Researcher: The target is a cyclophilin-like domain-containing protein from Alphaproteobacteria, possibly just one domain of it, and the binder is a 71-residue minibinder.

Target sequence: MAQEQIRISSDWGEVTATLADNKAAHALLEMLPLTIDMRDHLRQEKTGHLPSDLPELTRQRDFSTGTLGLWNSNHVVIYYSSGSVPAPGIIILGQITGDVSVFDQPGNVTVELTRLD

Starting binder: QTIEEWIEDDPFKQALYAEVKEAFKKGKLEKLPKNFLRMMALLIAEFLGEDFSEKYTTAERIEIIENFFSQ

Predicted structure:
Amino acid sequence: MAQEQIRISSDWGEVTATLADNKAAHALLEMLPLTIDMRDHLRQEKTGHLPSDLPELTRQRDFSTGTLGLWNSNHVVIYYSSGSVPAPGIIILGQITGDVSVFDQPGNVTVELTRLD
Amino acid sequence: QTIEEWIEDDPFKQALYAEVKEAFKKGKLEKLPKNFLRMMALLIAEFLGEDFSEKYTTAERIEIIENFFSQ
């Protein structure tokens, strides 16, 4: 496949994300399928804990709506807004290509991450 | 319970709090990203058990933060 994609499914709906071509995104792909309990973080993002750390690479502080990011080494983040994070920033894992606004609501959500073949 | 104790198990909230508090001490809250001001105002409201408006202006959010840190 020319570009790796994943499905993010939940009770609120399903979206597709295109993964970045970097070693952290590749390591995430190798963990799939995953079920992740995600919580709402400060009305900006959904965040959930990965079962193991992803490898380190260049971080950035800015994100856009639909960014799939990594906080610390093991917190996957769905950003349903745009903005910045505190230092040391996030690793970019990918970009959601569907309607990320399904996550723009308070409360916890369980998501399944699967490869999209 | 202090806000520091209340957030001690959330590394993101700790990092946000530290950057906002440092900016307050330097008189530079207006230099922060707008979403830092929004998130910090929300964090304060949650800590105090108060209502929060998503429609606050940047100036109102700065005032909330200044009042909190000034006691």
């Amino acid at each position: 496949m020319a570009q790796e994609q994943i499905r993010i499914s939940s009770d609120w709906g399903e979206v597709t994300a295109t993964l970045a071509d970097n070693k952290a995104a590749h390591a995430l792909l190798e963990m799939l399928p995953l079920t992740i309990d995600m919580r709402d973080h400060l009305r900006q993002e959904k965040t959930g804990h990965l079962p193991s750390d992803l490898p380190e690479l260049t971080r950035q502080r800015d994100f856009s709506t639909g960014t799939l990011g990594l906080w610390n080494s093991n917190h996957v983040v769905i950003y349903y807004s745009s903005g910045s994070v505190p230092a040391p920033g996030i690793i970019i894992l990918g970009q959601i290509t569907g309607d990320v606004s399904v996550f723009d609501q308070p409360g916890n959500v369980t998501v399944e991450l699967t490869r999209l073949d | 319970q202090t806000i520091e104790e209340w957030i001690e198990d959330d590394p993101f909230k700790q990092a946000l709090y530290a950057e906002v508090k440092e900016a307050f001490k330097k008189g530079k809250l207006e230099k922060l990203p707008k979403n830092f001001l929004r998130m910090m105002a929300l964090l304060i409201a949650e800590f105090l058990g108060e209502d929060f408006s998503e429609k606050y202006t940047t100036a109102e959010r700065i005032e909330i933060i200044e009042n909190f840190f000034s006691q």

Where is the site?

Modeller: It spans the target's strand residues Arg39, His41, Gln44, Trp71 and His75, and its loop residues Leu42, Arg43, Arg61, Asp62, Asn72 and Gly83 through Ala87. All structures and outcomes here come from comparing computed predictions, not from measurements.

Researcher: Each round changes the best design so far, the parent sequence. We begin with F12S/L16M/P33L. The binder's Phe12 lies against the target's His41, Leu42, Trp71, Val85 and Pro86, its Leu16 grazes Leu42 and Pro86, and its Pro33 meets Ser84. Is predicted binding better, worse or the same?

Modeller: Far worse. No reliable bound arrangement emerges. Serine may be too small and polar for that largely hydrophobic patch, but the three swaps share the blame.

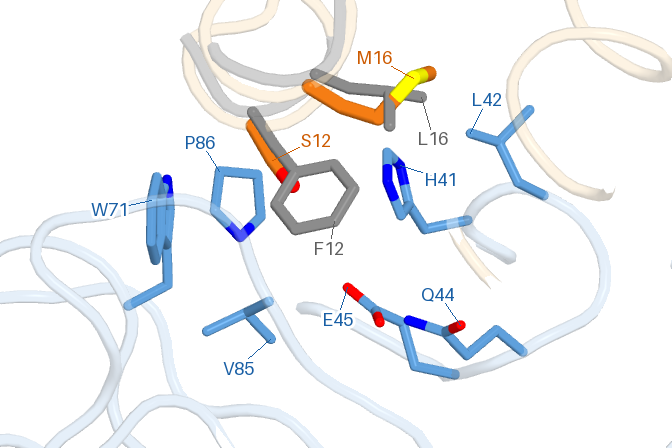
F12S and L16M near the target's His41, Leu42, Trp71 and Pro86, with old side chains gray, new ones orange and target residues blue. Here and below, any dashes link polar atoms that lie close in one sampled model; only those that persist from model to model count as bonds in the text.

Researcher: Which direction does binding move with M39W/E54Y? Met39 in binder helix 3 touches the target's Leu42 and Gln44, while loop residue Glu54 skims its Arg43.

Modeller: Downward, in the prediction. Tryptophan additionally reaches the target's Phe63, Ser84 and Val85, and tyrosine hydrogen-bonds to its Arg43. But the binder's Asp10 and Asn35 lose hydrogen bonds to His41 and Gln44, so the added bulk may unsettle the fit.

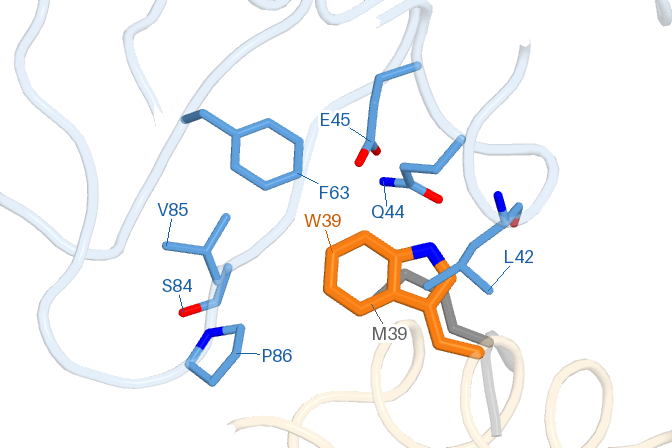
M39W beside the target's Leu42, Gln44, Phe63, Ser84 and Val85.

Researcher: Glu19 in binder helix 2 forms a salt bridge with the target's Arg61 and contacts Pro86 and the Ala87 backbone. Does E19Q enhance binding?

Modeller: No, it reduces predicted binding. Glutamine keeps the other contacts but loses the salt bridge, suggesting that the negative charge matters.

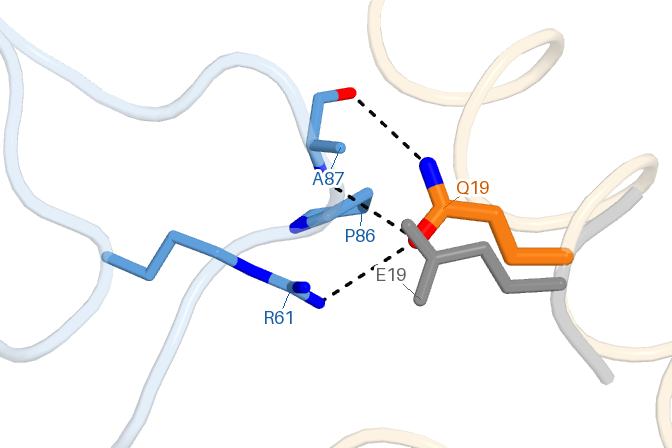
E19Q with the target's Arg61, Pro86 and Ala87.

Researcher: The binder's Lys13 rests against the target's Leu42. Tell me plainly whether K13N helps or harms.

Modeller: Neither, really, as modelled. Asparagine gives up that contact and hydrogen-bonds to the target's His41, while the binder's Asp10 loses its own bond there, probably an even trade.

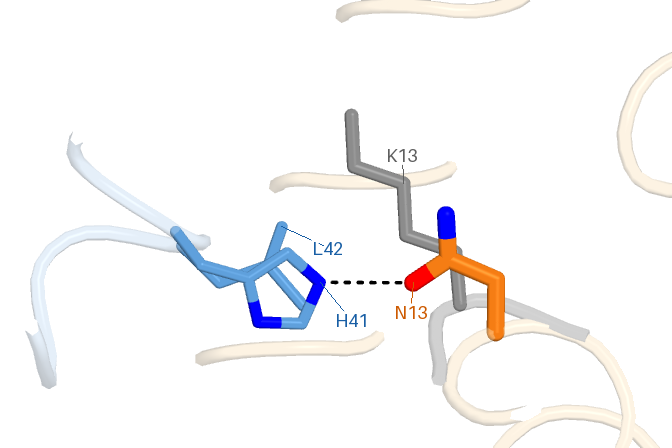
K13N near the target's His41 and Leu42.

Researcher: How does F12V, removing the ring from that hydrophobic patch, compare with the parent sequence?

Modeller: It is predicted to be worse. Valine reaches only the target's His41 and Trp71, apparently leaving too much uncovered in this parent.

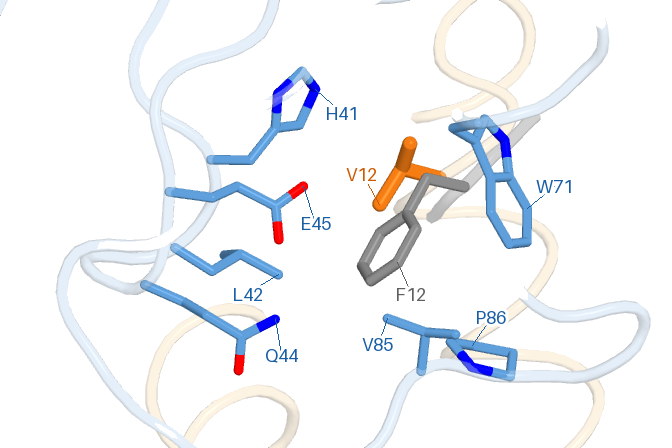
F12V among the target's His41, Leu42, Trp71, Val85 and Pro86.

Researcher: The binder's own Leu42, in helix 3, touches the target's Leu42 and Arg43. Which way does L42R move things?

Modeller: Nowhere; predicted binding stays about flat. Arginine keeps both contacts, perhaps because its hydrocarbon stem stands in for leucine.

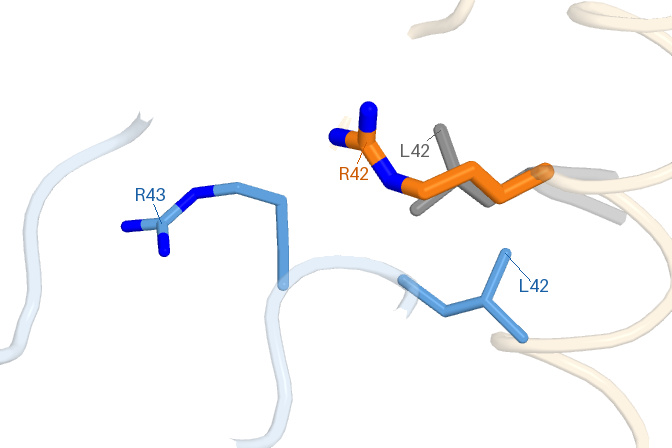
The binder's L42R against the target's Leu42 and Arg43.

Researcher: Does P33K, replacing the binder's loop proline beside the target's Ser84, enhance binding?

Modeller: Yes, it enhances predicted binding. The long, positive lysine forms a salt bridge with the target's Asp62, the likely source of the gain. P33K joins the parent sequence.

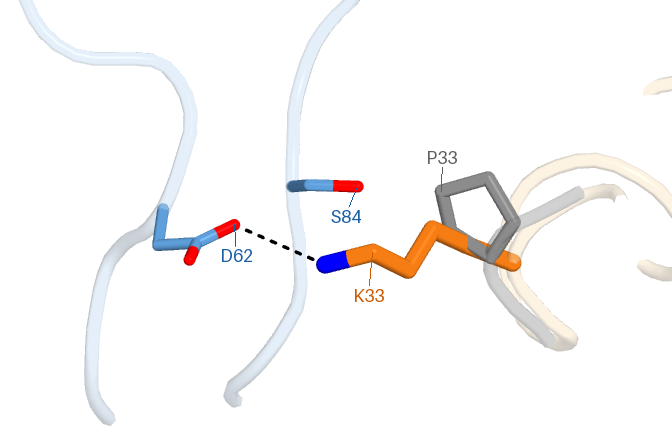
P33K with the target's Asp62 and Ser84.

Researcher: Does W6Y/F12V/K13L help or harm? Trp6 in binder helix 1 has no lasting target contact, Phe12 covers the target's His41, Trp71, Val85 and Pro86, and Lys13 meets its Leu42.

Modeller: It harms predicted binding greatly. Tyrosine makes no steady contact, valine loses Val85 and Pro86, and leucine adds His41. Salt bridges from the binder's Lys33 and Glu54 to the target's Asp62 and Arg43 also vanish, hinting at a wider shift.

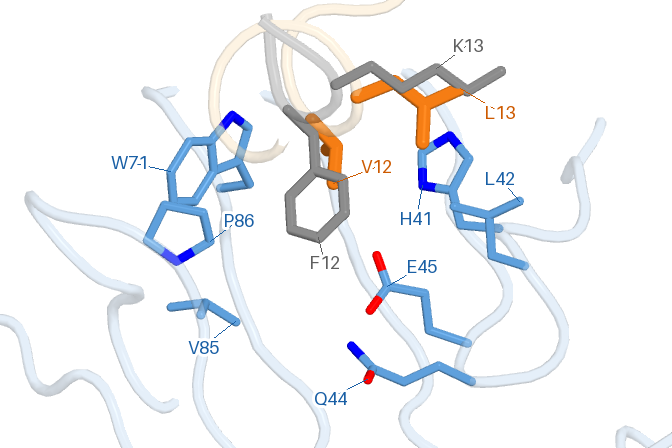
F12V and K13L near the target's His41, Leu42 and Trp71.

Researcher: In binder helix 3, Phe36 covers the target's Ser84, Val85 and Pro86, and Leu43 touches its Leu42. Is F36L/L43V better, worse or the same?

Modeller: Worse, by prediction. Leu36 keeps only Val85, Val43 hardly reaches the target, and the binder's Glu54 loses its salt bridge. Reduced packing could explain it.

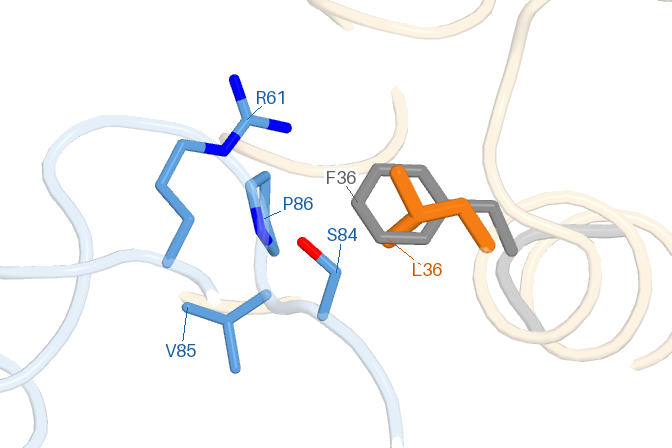
F36L beside the target's Ser84, Val85 and Pro86.

Researcher: Where does N35S/M39Q take binding? The binder's Asn35 touches the target's Gly83 and hydrogen-bonds to Gln44 and the Ser84 backbone, while Met39 meets the target's Leu42 and Gln44.

Modeller: Sharply downward, as computed. The binder has no dependable placement, so there are no contacts to explain the drop or separate the swaps.

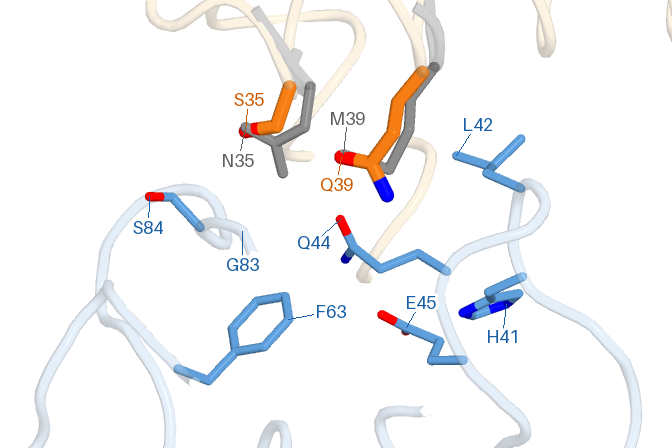
N35S and M39Q near the target's Leu42, Gln44, Gly83 and Ser84.

Researcher: Does F12V/F36L/M39Q enhance binding? The binder's two phenylalanines share the target's Val85 and Pro86, and its Met39 still lies against Leu42 and Gln44.

Modeller: Yes, predicted binding improves, and all three carry forward. Val12 touches the target's His41 and Trp71, Leu36 covers Val85 and Pro86, and Gln39 keeps methionine's contacts while hydrogen-bonding to Gln44. Each swap appeared in a losing round, so they may depend on one another, with smaller hydrophobic groups perhaps letting glutamine settle in.

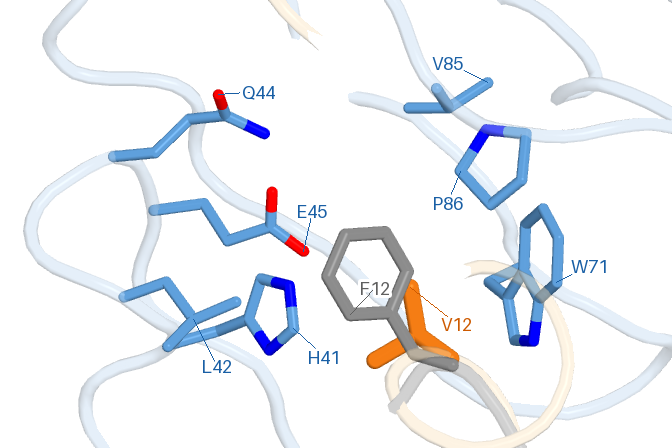
F12V with the target's His41, Trp71, Val85 and Pro86.

Researcher: The binder's Leu43 touches the target's Leu42, and Glu63 in helix 4 has no steady contact. Does L43V/E63K help or harm?

Modeller: It helps in the prediction, and both stay. Valine only brushes the target and lysine makes no steady contact, so the effect looks indirect. The binder's Asp10 regains its His41 hydrogen bond and Pro11 meets the target's His75, although Asn35 loses its bond to Gln44.

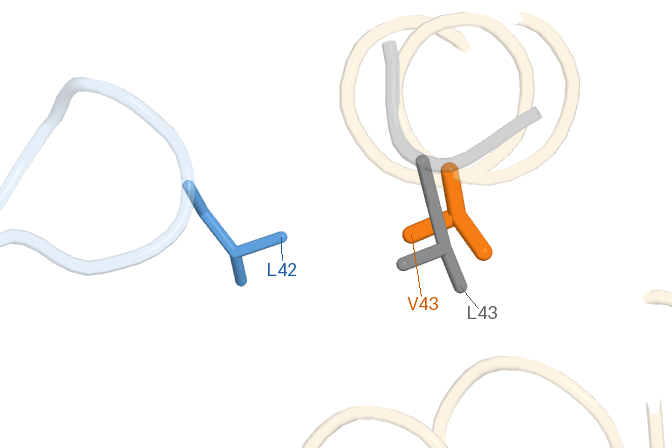
L43V near the target's Leu42.

Researcher: How does V12F/K33P compare? The binder's Val12 now touches the target's His41, Trp71 and Pro86, and Lys33 pairs with Asp62 and touches Ser84.

Modeller: It is predicted to be far worse. Phenylalanine covers more surface, but proline cannot pair with Asp62, and the binder's Asp10 and Pro11 lose the target's Arg39 and His75. Lost charge pairing plausibly contributes, and the ring may no longer fit.

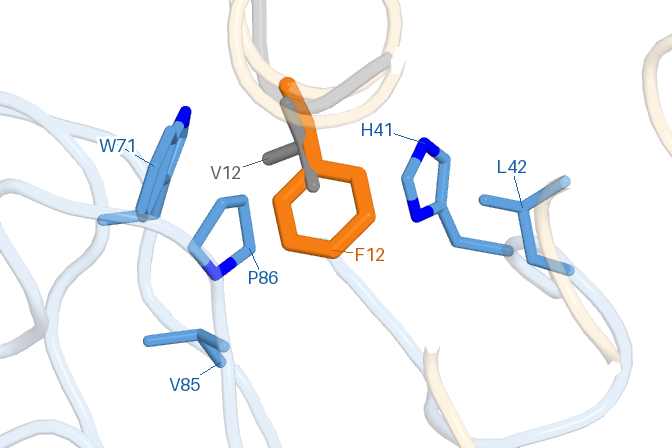
V12F among the target's His41, Leu42, Trp71, Val85 and Pro86.

Researcher: Which direction with K33P/Q39L/V43L? The binder's Lys33 pairs with Asp62, Gln39 touches the target's Leu42 and Gln44 and bonds to the Ser84 backbone, and Val43 skims that same leucine.

Modeller: Steeply downward, as modelled. The salt bridge goes, Leu39 keeps the packing but cannot make the hydrogen bond, and Leu43 adds little. The missing polar links are likely causes, though no swap is isolated.

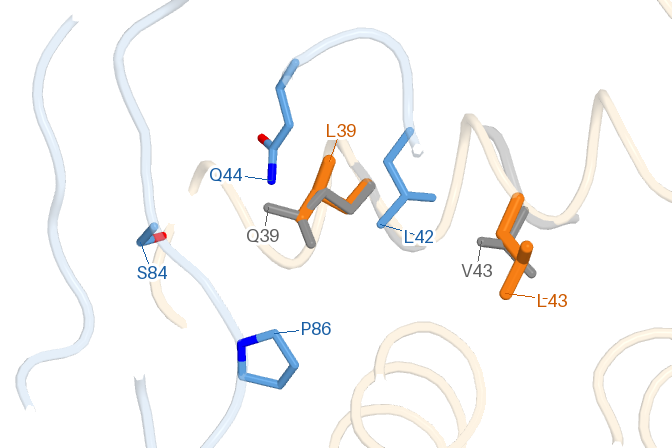
Q39L and V43L near the target's Leu42, Gln44 and Ser84.

Researcher: Neither the binder's loop residue Ser53 nor Thr58 in helix 4 steadily touches the target. Does S53D/T58V enhance binding?

Modeller: No, predicted binding is essentially unaltered, presumably because the replacements also stay clear of the interface.

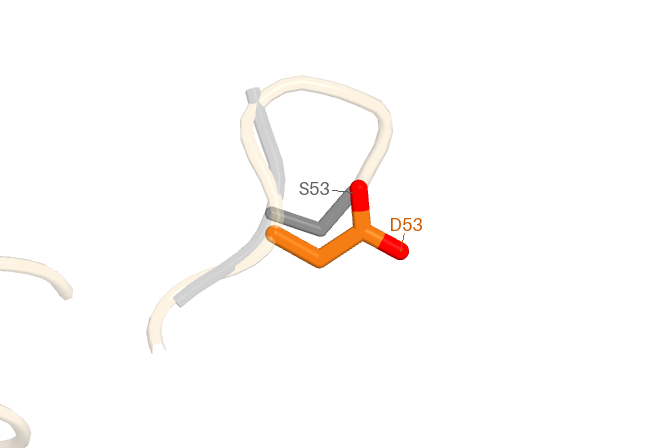
S53D, with no target residue near enough to draw.

Researcher: The binder's Asn35 touches the target's Gly83 and bonds to the Ser84 backbone. Does N35S alone help or harm?

Modeller: It helps predicted binding and is kept. Serine preserves both interactions and also nestles against Ser84. With asparagine's Gln44 bond already gone in this parent, a shorter polar group may suit the loop better.

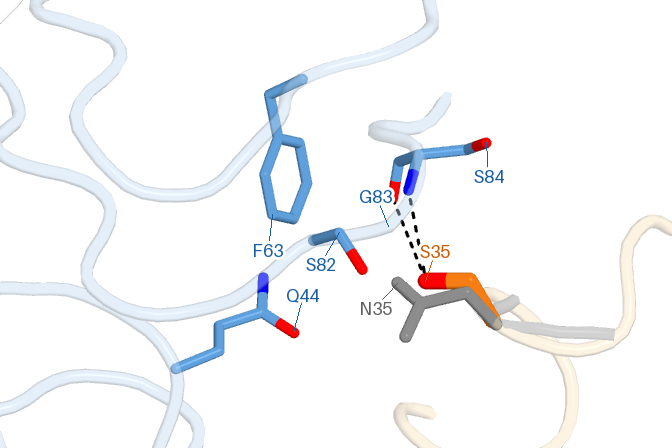
N35S beside the target's Gln44, Gly83 and Ser84.

Researcher: The binder's loop residue Phe52 only grazes the target's Arg43. Is F52L better, worse or the same?

Modeller: Worse, the prediction says. Leucine grazes it too, so direct contacts explain little. The binder's Pro11 loses the target's His75, hinting that the ring supports the binder's shape.

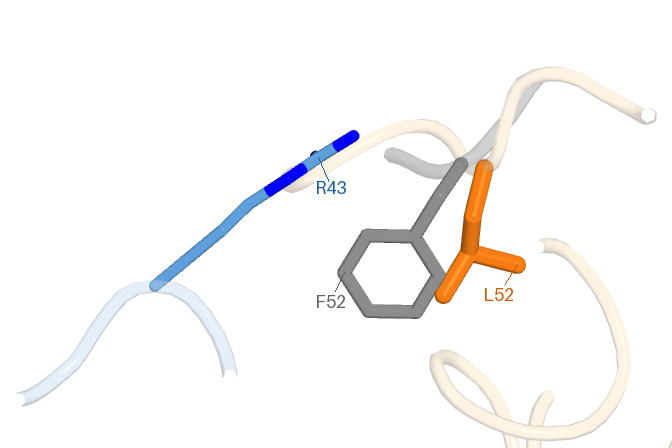
F52L near the target's Arg43.

Researcher: The binder's Leu42 still meets the target's Leu42 and Arg43. Which way does L42M move binding?

Modeller: Downward, as computed. Methionine keeps both contacts, while the binder's Pro11 again loses His75. Since arginine was tolerated in an earlier parent, the cause is unclear.

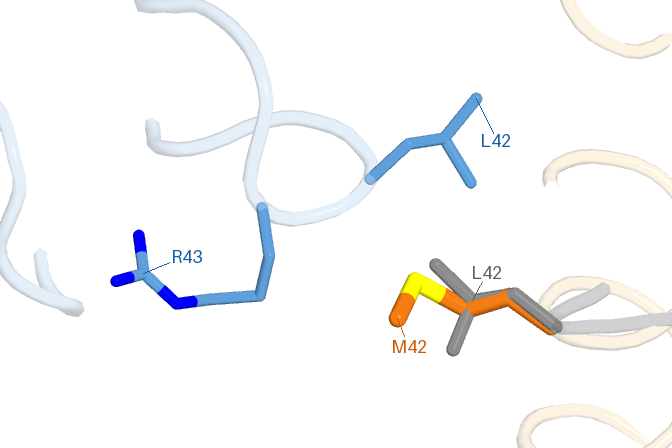
The binder's L42M against the target's Leu42 and Arg43.

Researcher: Which design comes out best overall?

Modeller: The one carrying F12V/P33K/N35S/L36 in place of Phe36, together with M39Q/L43V/E63K. It is predicted to bind far better than the start, with a confidently modelled interface.

Final binder: QTIEEWIEDDPVKQALYAEVKEAFKKGKLEKLKKSLLRQMALVIAEFLGEDFSEKYTTAERIKIIENFFSQ

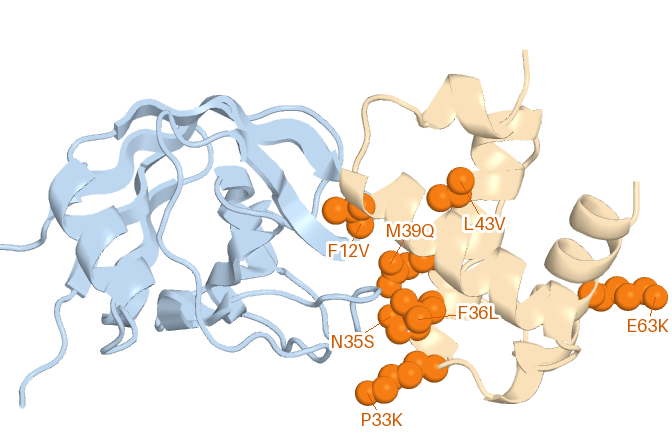
The whole final complex, with the target pale blue, the binder pale orange and side chains that differ from the start as orange spheres.

Researcher: So what does this target want from a binder?

Modeller: The predictions favor a compact hydrophobic center, with the binder's Val12, Ala15 and Leu36 covering the target's Trp71, Val85 and Pro86. Around it they favor complementary charges: the binder's Glu19 facing Arg61, Lys33 facing Asp62, and Asp10 beside Arg39 and His41. Along binder helix 3, Ser35, Arg38 and Gln39 supply hydrogen bonds to the target's Gln44 and nearby loop backbones, while leucine at binder position 42 meets the target's Leu42 and Arg43.

They disfavor removing the charges at binder positions 19 and 33, losing Phe52, or putting methionine at 42. Tryptophan or leucine at 39 also fares poorly, though only alongside other swaps. Avoid shrinking the hydrophobic center piecemeal: Val12 and Leu36 are favored when they arrive together with Gln39.